# Nanobody substitutions against a GntR family transcriptional regulator

The starting design was a nanobody modelled against the strands and neighbouring loops of a GntR family transcriptional regulator. All structures and effects described here were computed, and none has been confirmed by experiment.

Target sequence: MLIRLSDGSPASIAEQISFQIRLAVSRGDVAVGEKLPSARDLAASLDVNMHTVLRAYDSLREAGVIALSRGRGATVVGGDEPGVRDVLEAVAAMVAEAARAGISPRELAGIVKGMETT

Starting nanobody: EVQLVESGGGLVQPGGSLTLSCAASGFTVSDYYNAWYRQAPGKKRELVAGISDDGSTRYMDSVKGRFTISRDNAKNSVYLQMNSLRAEDTAVYYCATFIWTDSSSRVVWGQGTLVTVSS

Computed backbone of the complex, before any changes:
Amino acid sequence: MLIRLSDGSPASIAEQISFQIRLAVSRGDVAVGEKLPSARDLAASLDVNMHTVLRAYDSLREAGVIALSRGRGATVVGGDEPGVRDVLEAVAAMVAEAARAGISPRELAGIVKGMETT
Amino acid sequence: EVQLVESGGGLVQPGGSLTLSCAASGFTVSDYYNAWYRQAPGKKRELVAGISDDGSTRYMDSVKGRFTISRDNAKNSVYLQMNSLRAEDTAVYYCATFIWTDSSSRVVWGQGTLVTVSS
């Protein structure tokens, strides 16, 4: 599982981590029963504060994607429902295409929000 | 030997109810995360409901308000009460327990019990 953080994203570091893990689970790159890295190990790998990773893991726990156990382990227990999974994958594809076209994540977010106001 | 055995599946009409049971042996269910999953033909196995060692419960949106996960520690068993059943709930239902150590995690699966919702 590869996580790439962006300074140019309007999303927080914790939001970027949680979304990319959700996407990895939806694609089957991380399976039910697989253990995620400890928050300490992931924070060291990403060069971020450990509390940021803990916030991301708590968000994943709230969404039902992981379970946390005694001893600070995180294990994948589920993925998003099929409909949500399809949306996550479509969004990932759209973001990649927007990047190629020089459309920033902030610009893309504005386009999506503009569609909602109708 | 660590084992989970499901029971309680069957044929039921839409709007009906079923209670699934999962009897555990070789470990104590209240020590671990327990969950029910389901798999419809041609689809991936999906999480339905989970119950943590502290008793906290989680449900996927599609079943929230209709299904209830619980456990009975004296019987070392996990249950899924399914109410207001719909055709889309038709699946093989699996009980699972996530047995964790400091260095690893392991999922124990039952063999599954079929639930068919059809008029």
């Amino acid at each position: 599982m590869l996580i790439r953080l962006s300074d140019g994203s309007p999303a927080s570091i914790a939001e970027q981590i949680s979304f990319q893990i959700r996407l990895a689970v939806s694609r089957g790159d991380v399976a039910v029963g697989e253990k995620l890295p400890s928050a300490r190990d992931l924070a060291a790998s990403l060069d971020v504060n450990m509390h940021t990773v803990l916030r991301a893991y708590d968000s994943l726990r709230e969404a039902g994607v992981i379970a946390l156990s005694r001893g600070r382990g995180a294990t994948v227990v589920g993925g998003d429902e099929p409909g949500v999974r399809d949306v996550l994958e479509a969004v990932a594809a759209m973001v990649a295409e927007a990047a190629r076209a020089g459309i920033s994540p902030r610009e893309l977010a504005g386009i999506v929000k503009g569609m909602e106001t109708t | 030997e660590v084992q989970l055995v499901e029971s309680g599946g069957g044929l039921v009409q839409p709007g009906g109810s079923l209670t699934l049971s999962c009897a555990a042996s070789g470990f104590t269910v209240s020590d671990y995360y327990n969950a029910w999953y389901r798999q419809a033909p041609g689809k991936k196995r999906e999480l339905v409901a989970g119950i943590s060692d502290d008793g906290s419960t989680r449900y996927m949106d599609s079943v929230k308000g209709r299904f209830t996960i619980s456990r009975d520690n004296a019987k070392n068993s996990v249950y899924l009460q399914m109410n207001s059943l719909r055709a889309e709930d038709t699946a093989v239902y699996y009980c699972a327990t996530f047995i964790w150590t400091d260095s690893s995690s392991r999922v124990v699966w039952g063999q599954g019990t079929l639930v068919t919702v059809s008029s």

Numbering is sequential along each chain and follows no antibody scheme. Binder Y33 in CDR1, F98 in CDR3, and framework Y37 and L47 gathered around target V77. Binder W100 lay across target strand residues A67, S69 and T75, while R58 in CDR2 reached E62 on a target helix. Each variant was compared with the reference, meaning the best design up to that point.

## Y33→I and S105→K

Combining Y33→I in CDR1 with S105→K in CDR3 gave a large predicted loss. The tyrosine had rested on target A67 and V77, and the serine had hydrogen-bonded to the backbone of target G33. The variant could not be placed reliably, so its contacts were unknown.

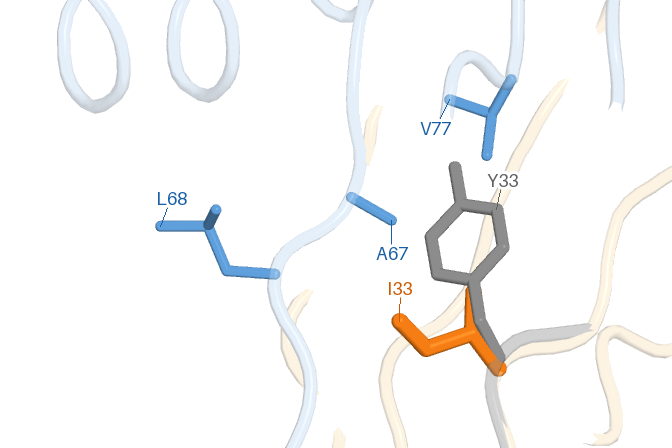
Y33→I overlaid on the reference pose, with the old side chain gray, the new one orange, and target A67, L68 and V77 blue. The close-ups each come from a single predicted structure, whose polar contacts are dashed; some don't hold up in repeat predictions, and the text doesn't count them.

## R58→N and D102→E

With R58→N in CDR2 and D102→E in CDR3, the variant scored above the start and became the reference. Position 58 gave up its salt bridge and hydrogen bond to target E62 and only grazed R61 and G64. Position 102 lost its backbone hydrogen bond to target K35. These sparser contacts did not explain the gain.

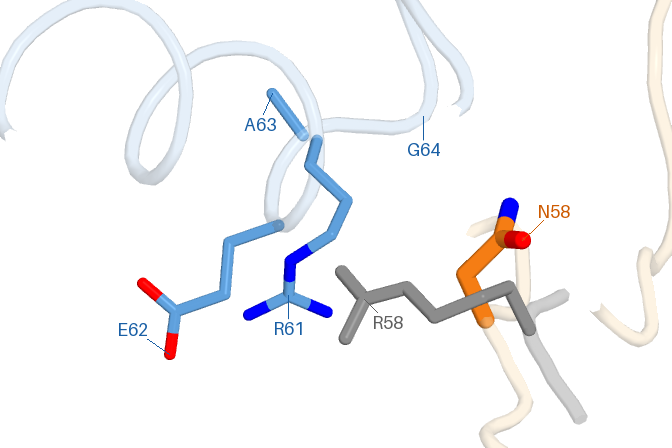
R58→N beside target R61, E62 and G64.

## N58→Y and V107→F

N58→Y in CDR2 and V107→F in CDR3 made binding far less likely, by the model. Binder N58 had sat loosely by target R61 and G64, and binder V107 by target V32 and G33. No dependable pose emerged, perhaps because one of these margins lacked room for an aromatic ring.

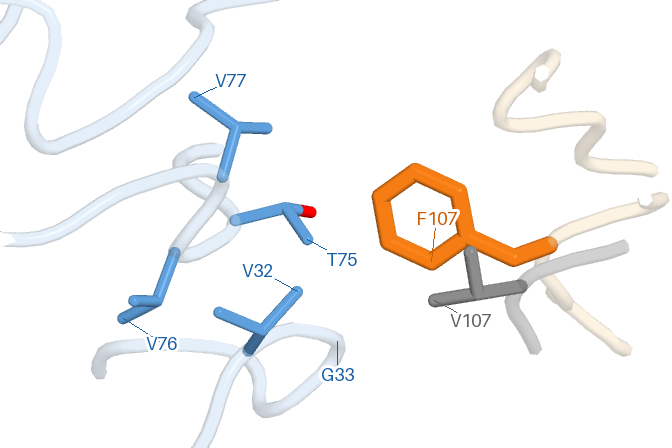
V107→F near target V32, G33 and V77.

## D31→N and Y33→R

The CDR1 pair D31→N and Y33→R scored far below the reference. Previously, position 31 had bonded through its backbone to target R72, and Y33 had covered target A67 and V77. The variant's placement was uncertain, but a charged arginine would plausibly suit that nonpolar patch poorly.

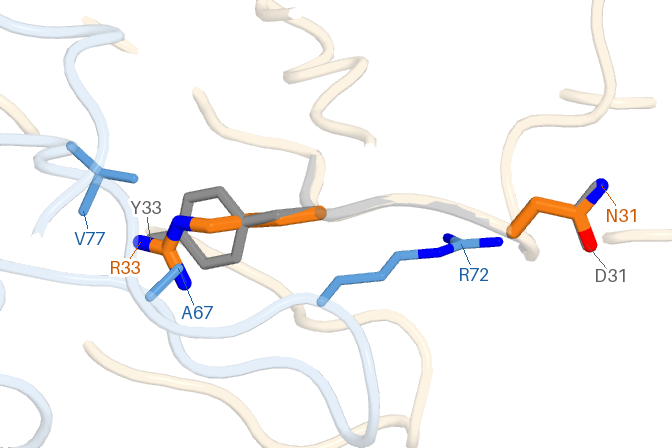
Y33→R and D31→N overlaid on the reference pose, with target A67, R72 and V77.

## W100→Y and E102→D

In CDR3, W100→Y with E102→D was expected to reduce affinity. Tyrosine met target S69, R72 and T75 as tryptophan had, and D102 recovered the backbone hydrogen bond to target K35. However, binder D53 lost its hydrogen bond to target S69, which may have contributed.

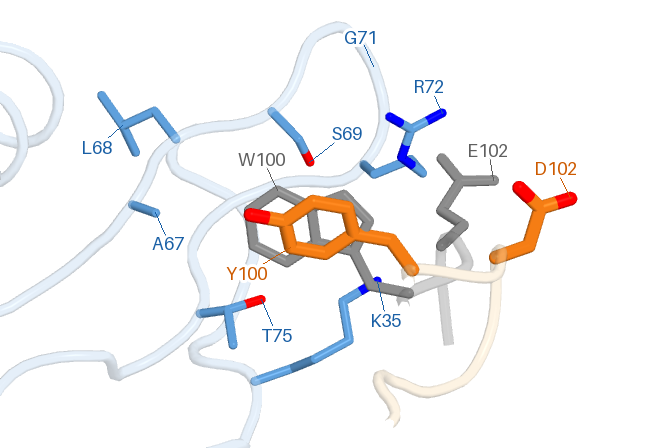
W100→Y and E102→D with target K35, S69, R72 and T75.

## W100→M

On its own, W100→M produced a predicted gain and was carried forward. Methionine kept target R72 and T75 and exchanged S69 for A67. Target R72 also gained packing from binder Y32 and a salt bridge from binder D53, while binder N58 settled against target G64. A flexible nonpolar chain may have let the neighbouring loops approach more closely than the rigid ring did.

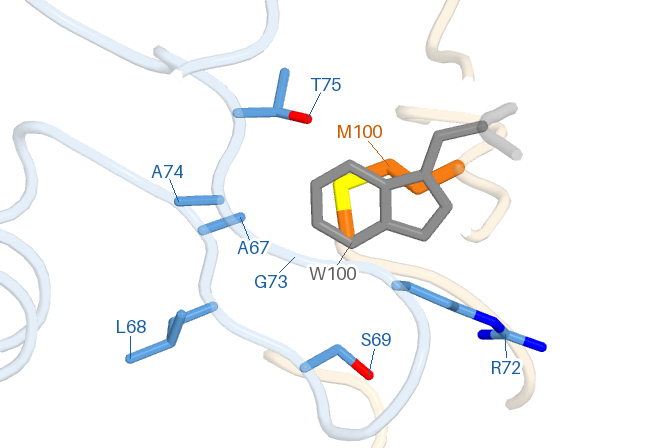
W100→M against target A67, S69, R72 and T75.

## D31→E and S56→A

D31→E in CDR1 and S56→A in CDR2 left the prediction essentially unchanged and were not kept. Position 31 still bonded to target R72 through its backbone, which needs no particular side chain. Position 56 remained at the fringe of target R61.

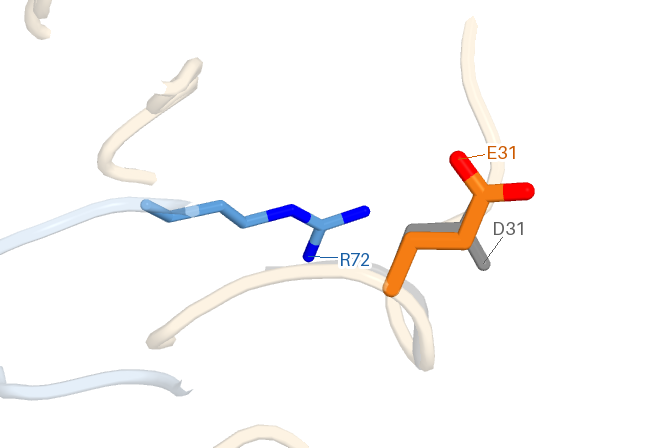
D31→E next to target R72.

## M100→E and V107→A

A large predicted loss followed M100→E and V107→A in CDR3. Glutamate stayed against target R72 and hydrogen-bonded to T75, but lost methionine's packing on A67 and T75. Alanine gave up a faint contact with target G33. Partly burying a charge may have cost more than the hydrogen bond returned.

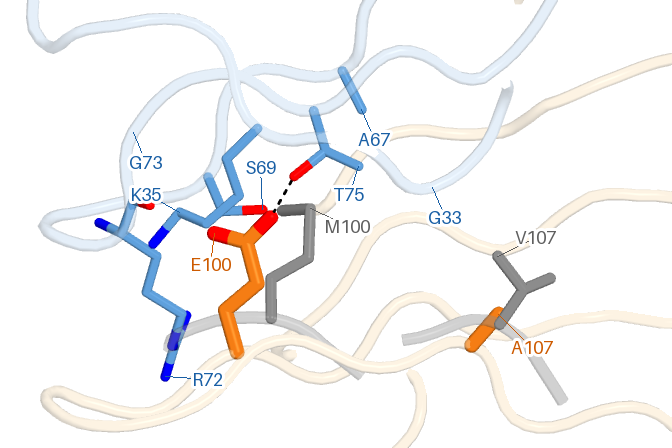
M100→E and V107→A with target G33, A67, R72 and T75.

## F98→N and S105→E

The CDR3 substitutions F98→N and S105→E were expected to reduce affinity sharply. Binder F98 had spanned target V32, G33, T75 and V77, while S105 had hydrogen-bonded to target G33 and T75. The variant had no trustworthy pose. A small polar amide was probably a poor replacement for the ring, although this substitution was not isolated.

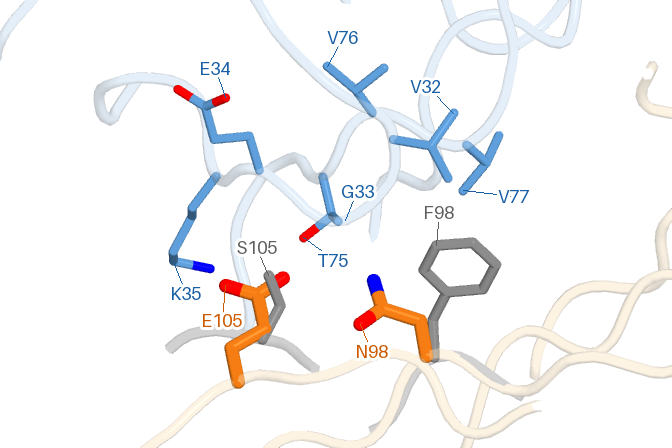
F98→N and S105→E overlaid on the reference pose, with target V32, G33, T75 and V77.

## M100→Q and E102→D

Pairing M100→Q with E102→D scored below the reference. Glutamine hydrogen-bonded to target T75 and, through its backbone, to R72, but no longer packed against A67 or T75. Position 102 stayed peripheral. Binder Y32 also lost its packing on target R72, and binder S105 its hold on T75, suggesting that the new polar contacts were an inadequate trade.

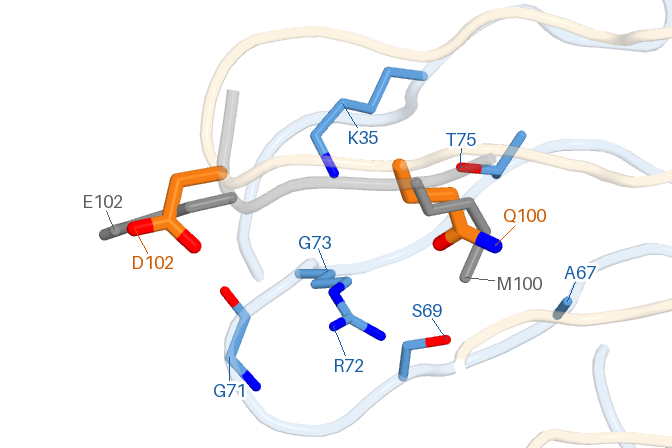
M100→Q and E102→D among target K35, A67, R72 and T75.

## Y32→H

Y32→H in CDR1 scored about level with the reference, which was retained. The smaller ring only brushed target R72, and binder D53 lost its salt bridge there, while binder M100 gained target A74. Neither weakened R72 contact therefore seemed essential.

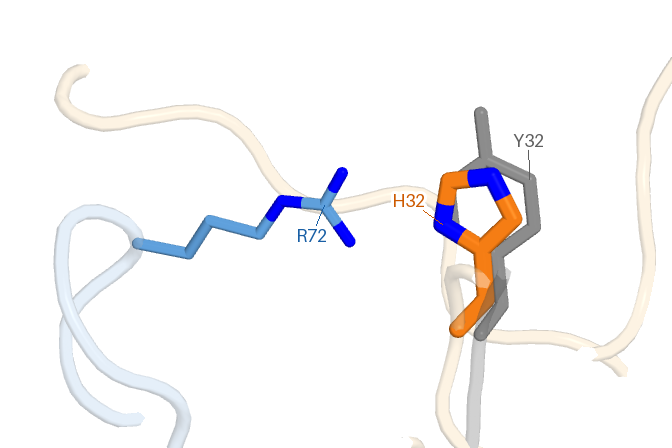
Y32→H beside target R72.

## Y33→V

The single CDR1 substitution Y33→V brought a predicted loss. Valine kept target A67 but no longer reached V77. Contacts elsewhere shifted toward target S69 and A74 and away from G64 and E81, and the salt bridge to R72 disappeared. Nonpolar character alone appeared insufficient without the ring's reach.

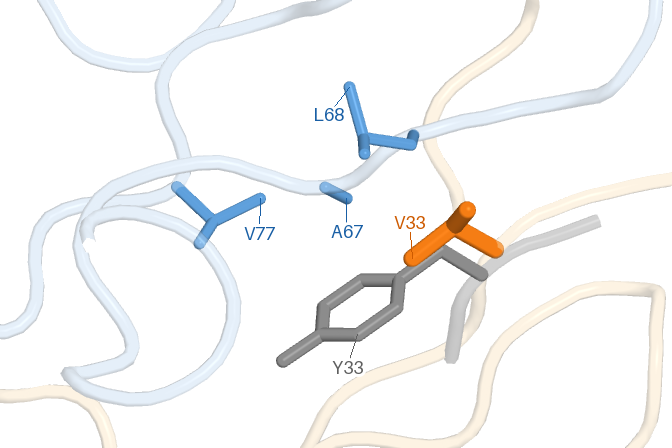
Y33→V facing target A67, L68 and V77.

## M100→L

M100→L in CDR3 made no clear predicted difference, so methionine stayed. Leucine held target R72 and T75, trading A67 for K35 and A74. Other CDR3 residues gained contacts as binder Y32, N58 and M60 lost theirs. The site seemed to accept either aliphatic side chain.

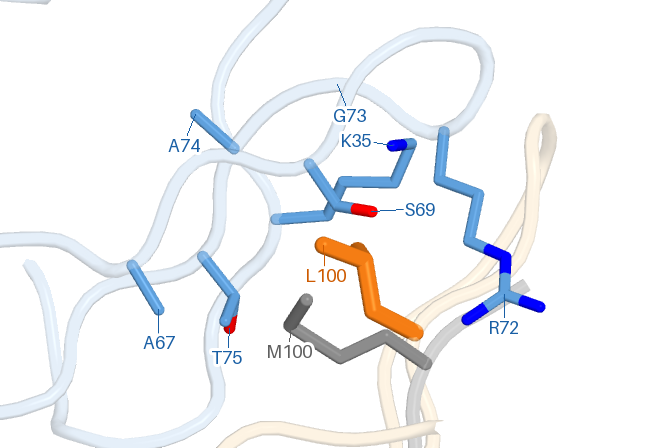
M100→L with target K35, A67, R72, A74 and T75.

## S104→W

Predicted affinity held steady with S104→W in CDR3, and it was not adopted. Both side chains merely skimmed target K35, so the added bulk apparently found no surface to use.

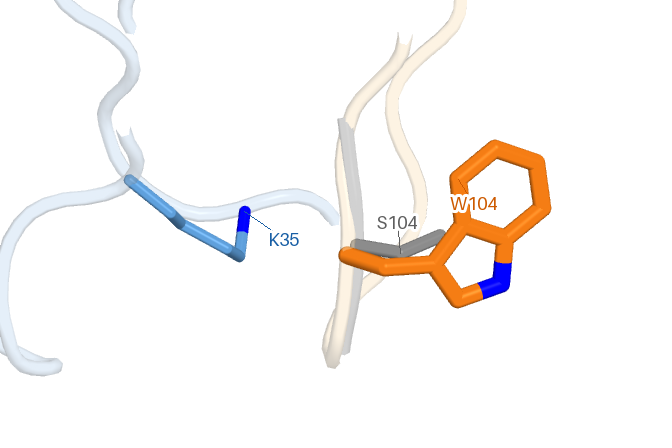
S104→W near target K35.

## T101→D and S105→E

The variant carrying T101→D and S105→E in CDR3 was less likely to bind, by the model. D101 formed a salt bridge with target R72, and E105 another with target K35. They replaced hydrogen bonds to target K35, G33 and T75, and binder M100 left target A67. Salt bridges must repay the cost of shedding water, and these may not have done so.

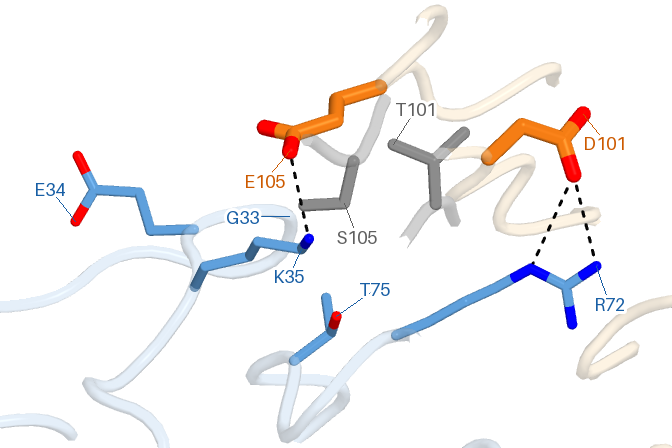
S105→E and T101→D with target G33, K35, R72 and T75.

## Y33→I and D53→R

Together, Y33→I in CDR1 and D53→R in CDR2 scored far below the reference. They removed the ring over target A67 and V77 and the acid that had engaged target S69 and R72. Repulsion between the arginines was possible, but no reliable pose was available to check it.

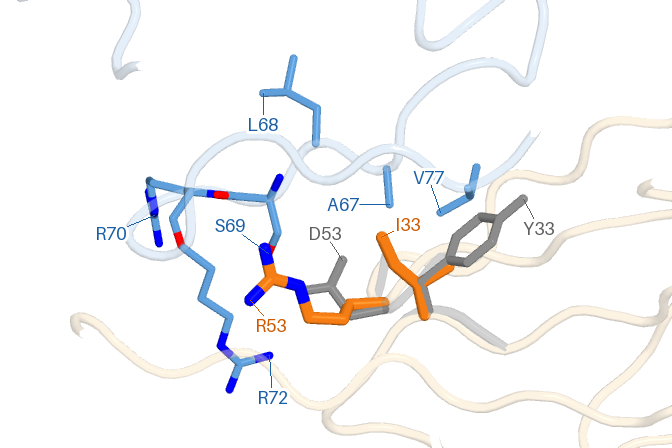
Y33→I and D53→R overlaid on the reference pose, with target A67, S69, R72 and V77.

## D53→Q and T101→Q

D53→Q in CDR2 with T101→Q in CDR3 was expected to reduce affinity. Q101 preserved the backbone hydrogen bond to target K35, whereas Q53 lost the hydrogen bond to target S69 and the salt bridge to R72. Binder D31 and Y32 also lost their R72 contacts, so a broader loosening there may explain the result.

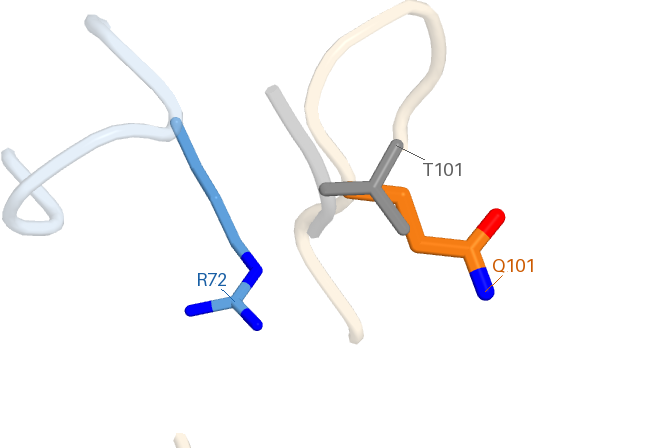
T101→Q shown with target R72.

## S52→N and S105→T

S52→N in CDR2 and S105→T in CDR3 were expected to enhance affinity, and both were kept. S52 had lacked a stable partner, but asparagine lay against target R61, which also gained a salt bridge from binder D54. T105 retained the packing and hydrogen bond at target T75 while losing the bond to G33. Engaging the helix at R61 may have helped, though the substitutions were not separated.

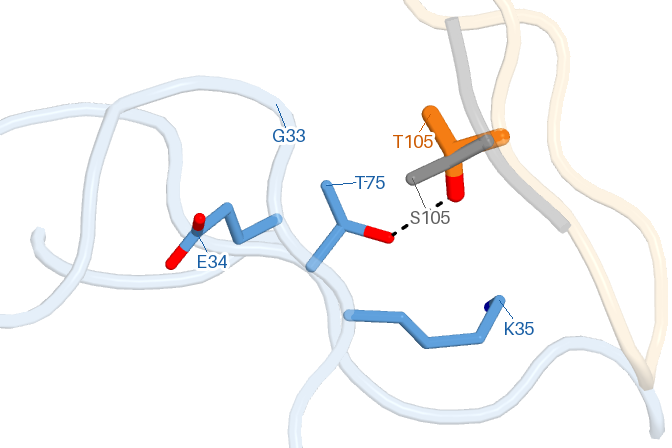
S105→T beside target G33, K35 and T75.

## The resulting design

The best design carried S52→N, R58→N, W100→M, D102→E and S105→T. It scored far above the start, with moderate confidence in its predicted interface.

Final nanobody: EVQLVESGGGLVQPGGSLTLSCAASGFTVSDYYNAWYRQAPGKKRELVAGINDDGSTNYMDSVKGRFTISRDNAKNSVYLQMNSLRAEDTAVYYCATFIMTESSTRVVWGQGTLVTVSS

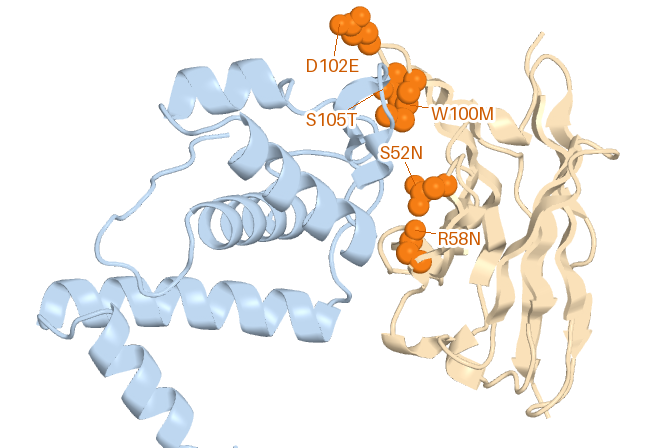
The whole final complex, with the target pale blue, the binder pale orange, and side chains differing from the start as orange spheres.

## What the predictions favor

The predictions favored a hydrophobic cluster around target V77, built from binder Y33, Y37, L47 and F98. The evidence was most direct for tyrosine at 33, where every variant with a replacement fared worse, including valine alone. Y37 and L47 were never varied. At binder position 100, over the target strands, methionine surpassed tryptophan and leucine served about as well as methionine.

Around that core, the favored binder had a small hydroxyl side chain at 105 for target T75, aspartate at 53, and N52 with D54 facing target R61, although these preferences came from paired substitutions. Binder positions 31, 32, 56 and 104 each tolerated a change without benefit. Like charges remained close between binder K44 and target R85, and between binder D61 and target E81, and their cost was untested.

The modelled results argued against removing the rings at binder positions 33 or 98, putting glutamate or glutamine at 100, placing a charge at 105, or adding aromatics at 58 and 107 together. Most of these warnings also rested on pairs. New hydrogen bonds or salt bridges were not in themselves a dependable sign of predicted gain.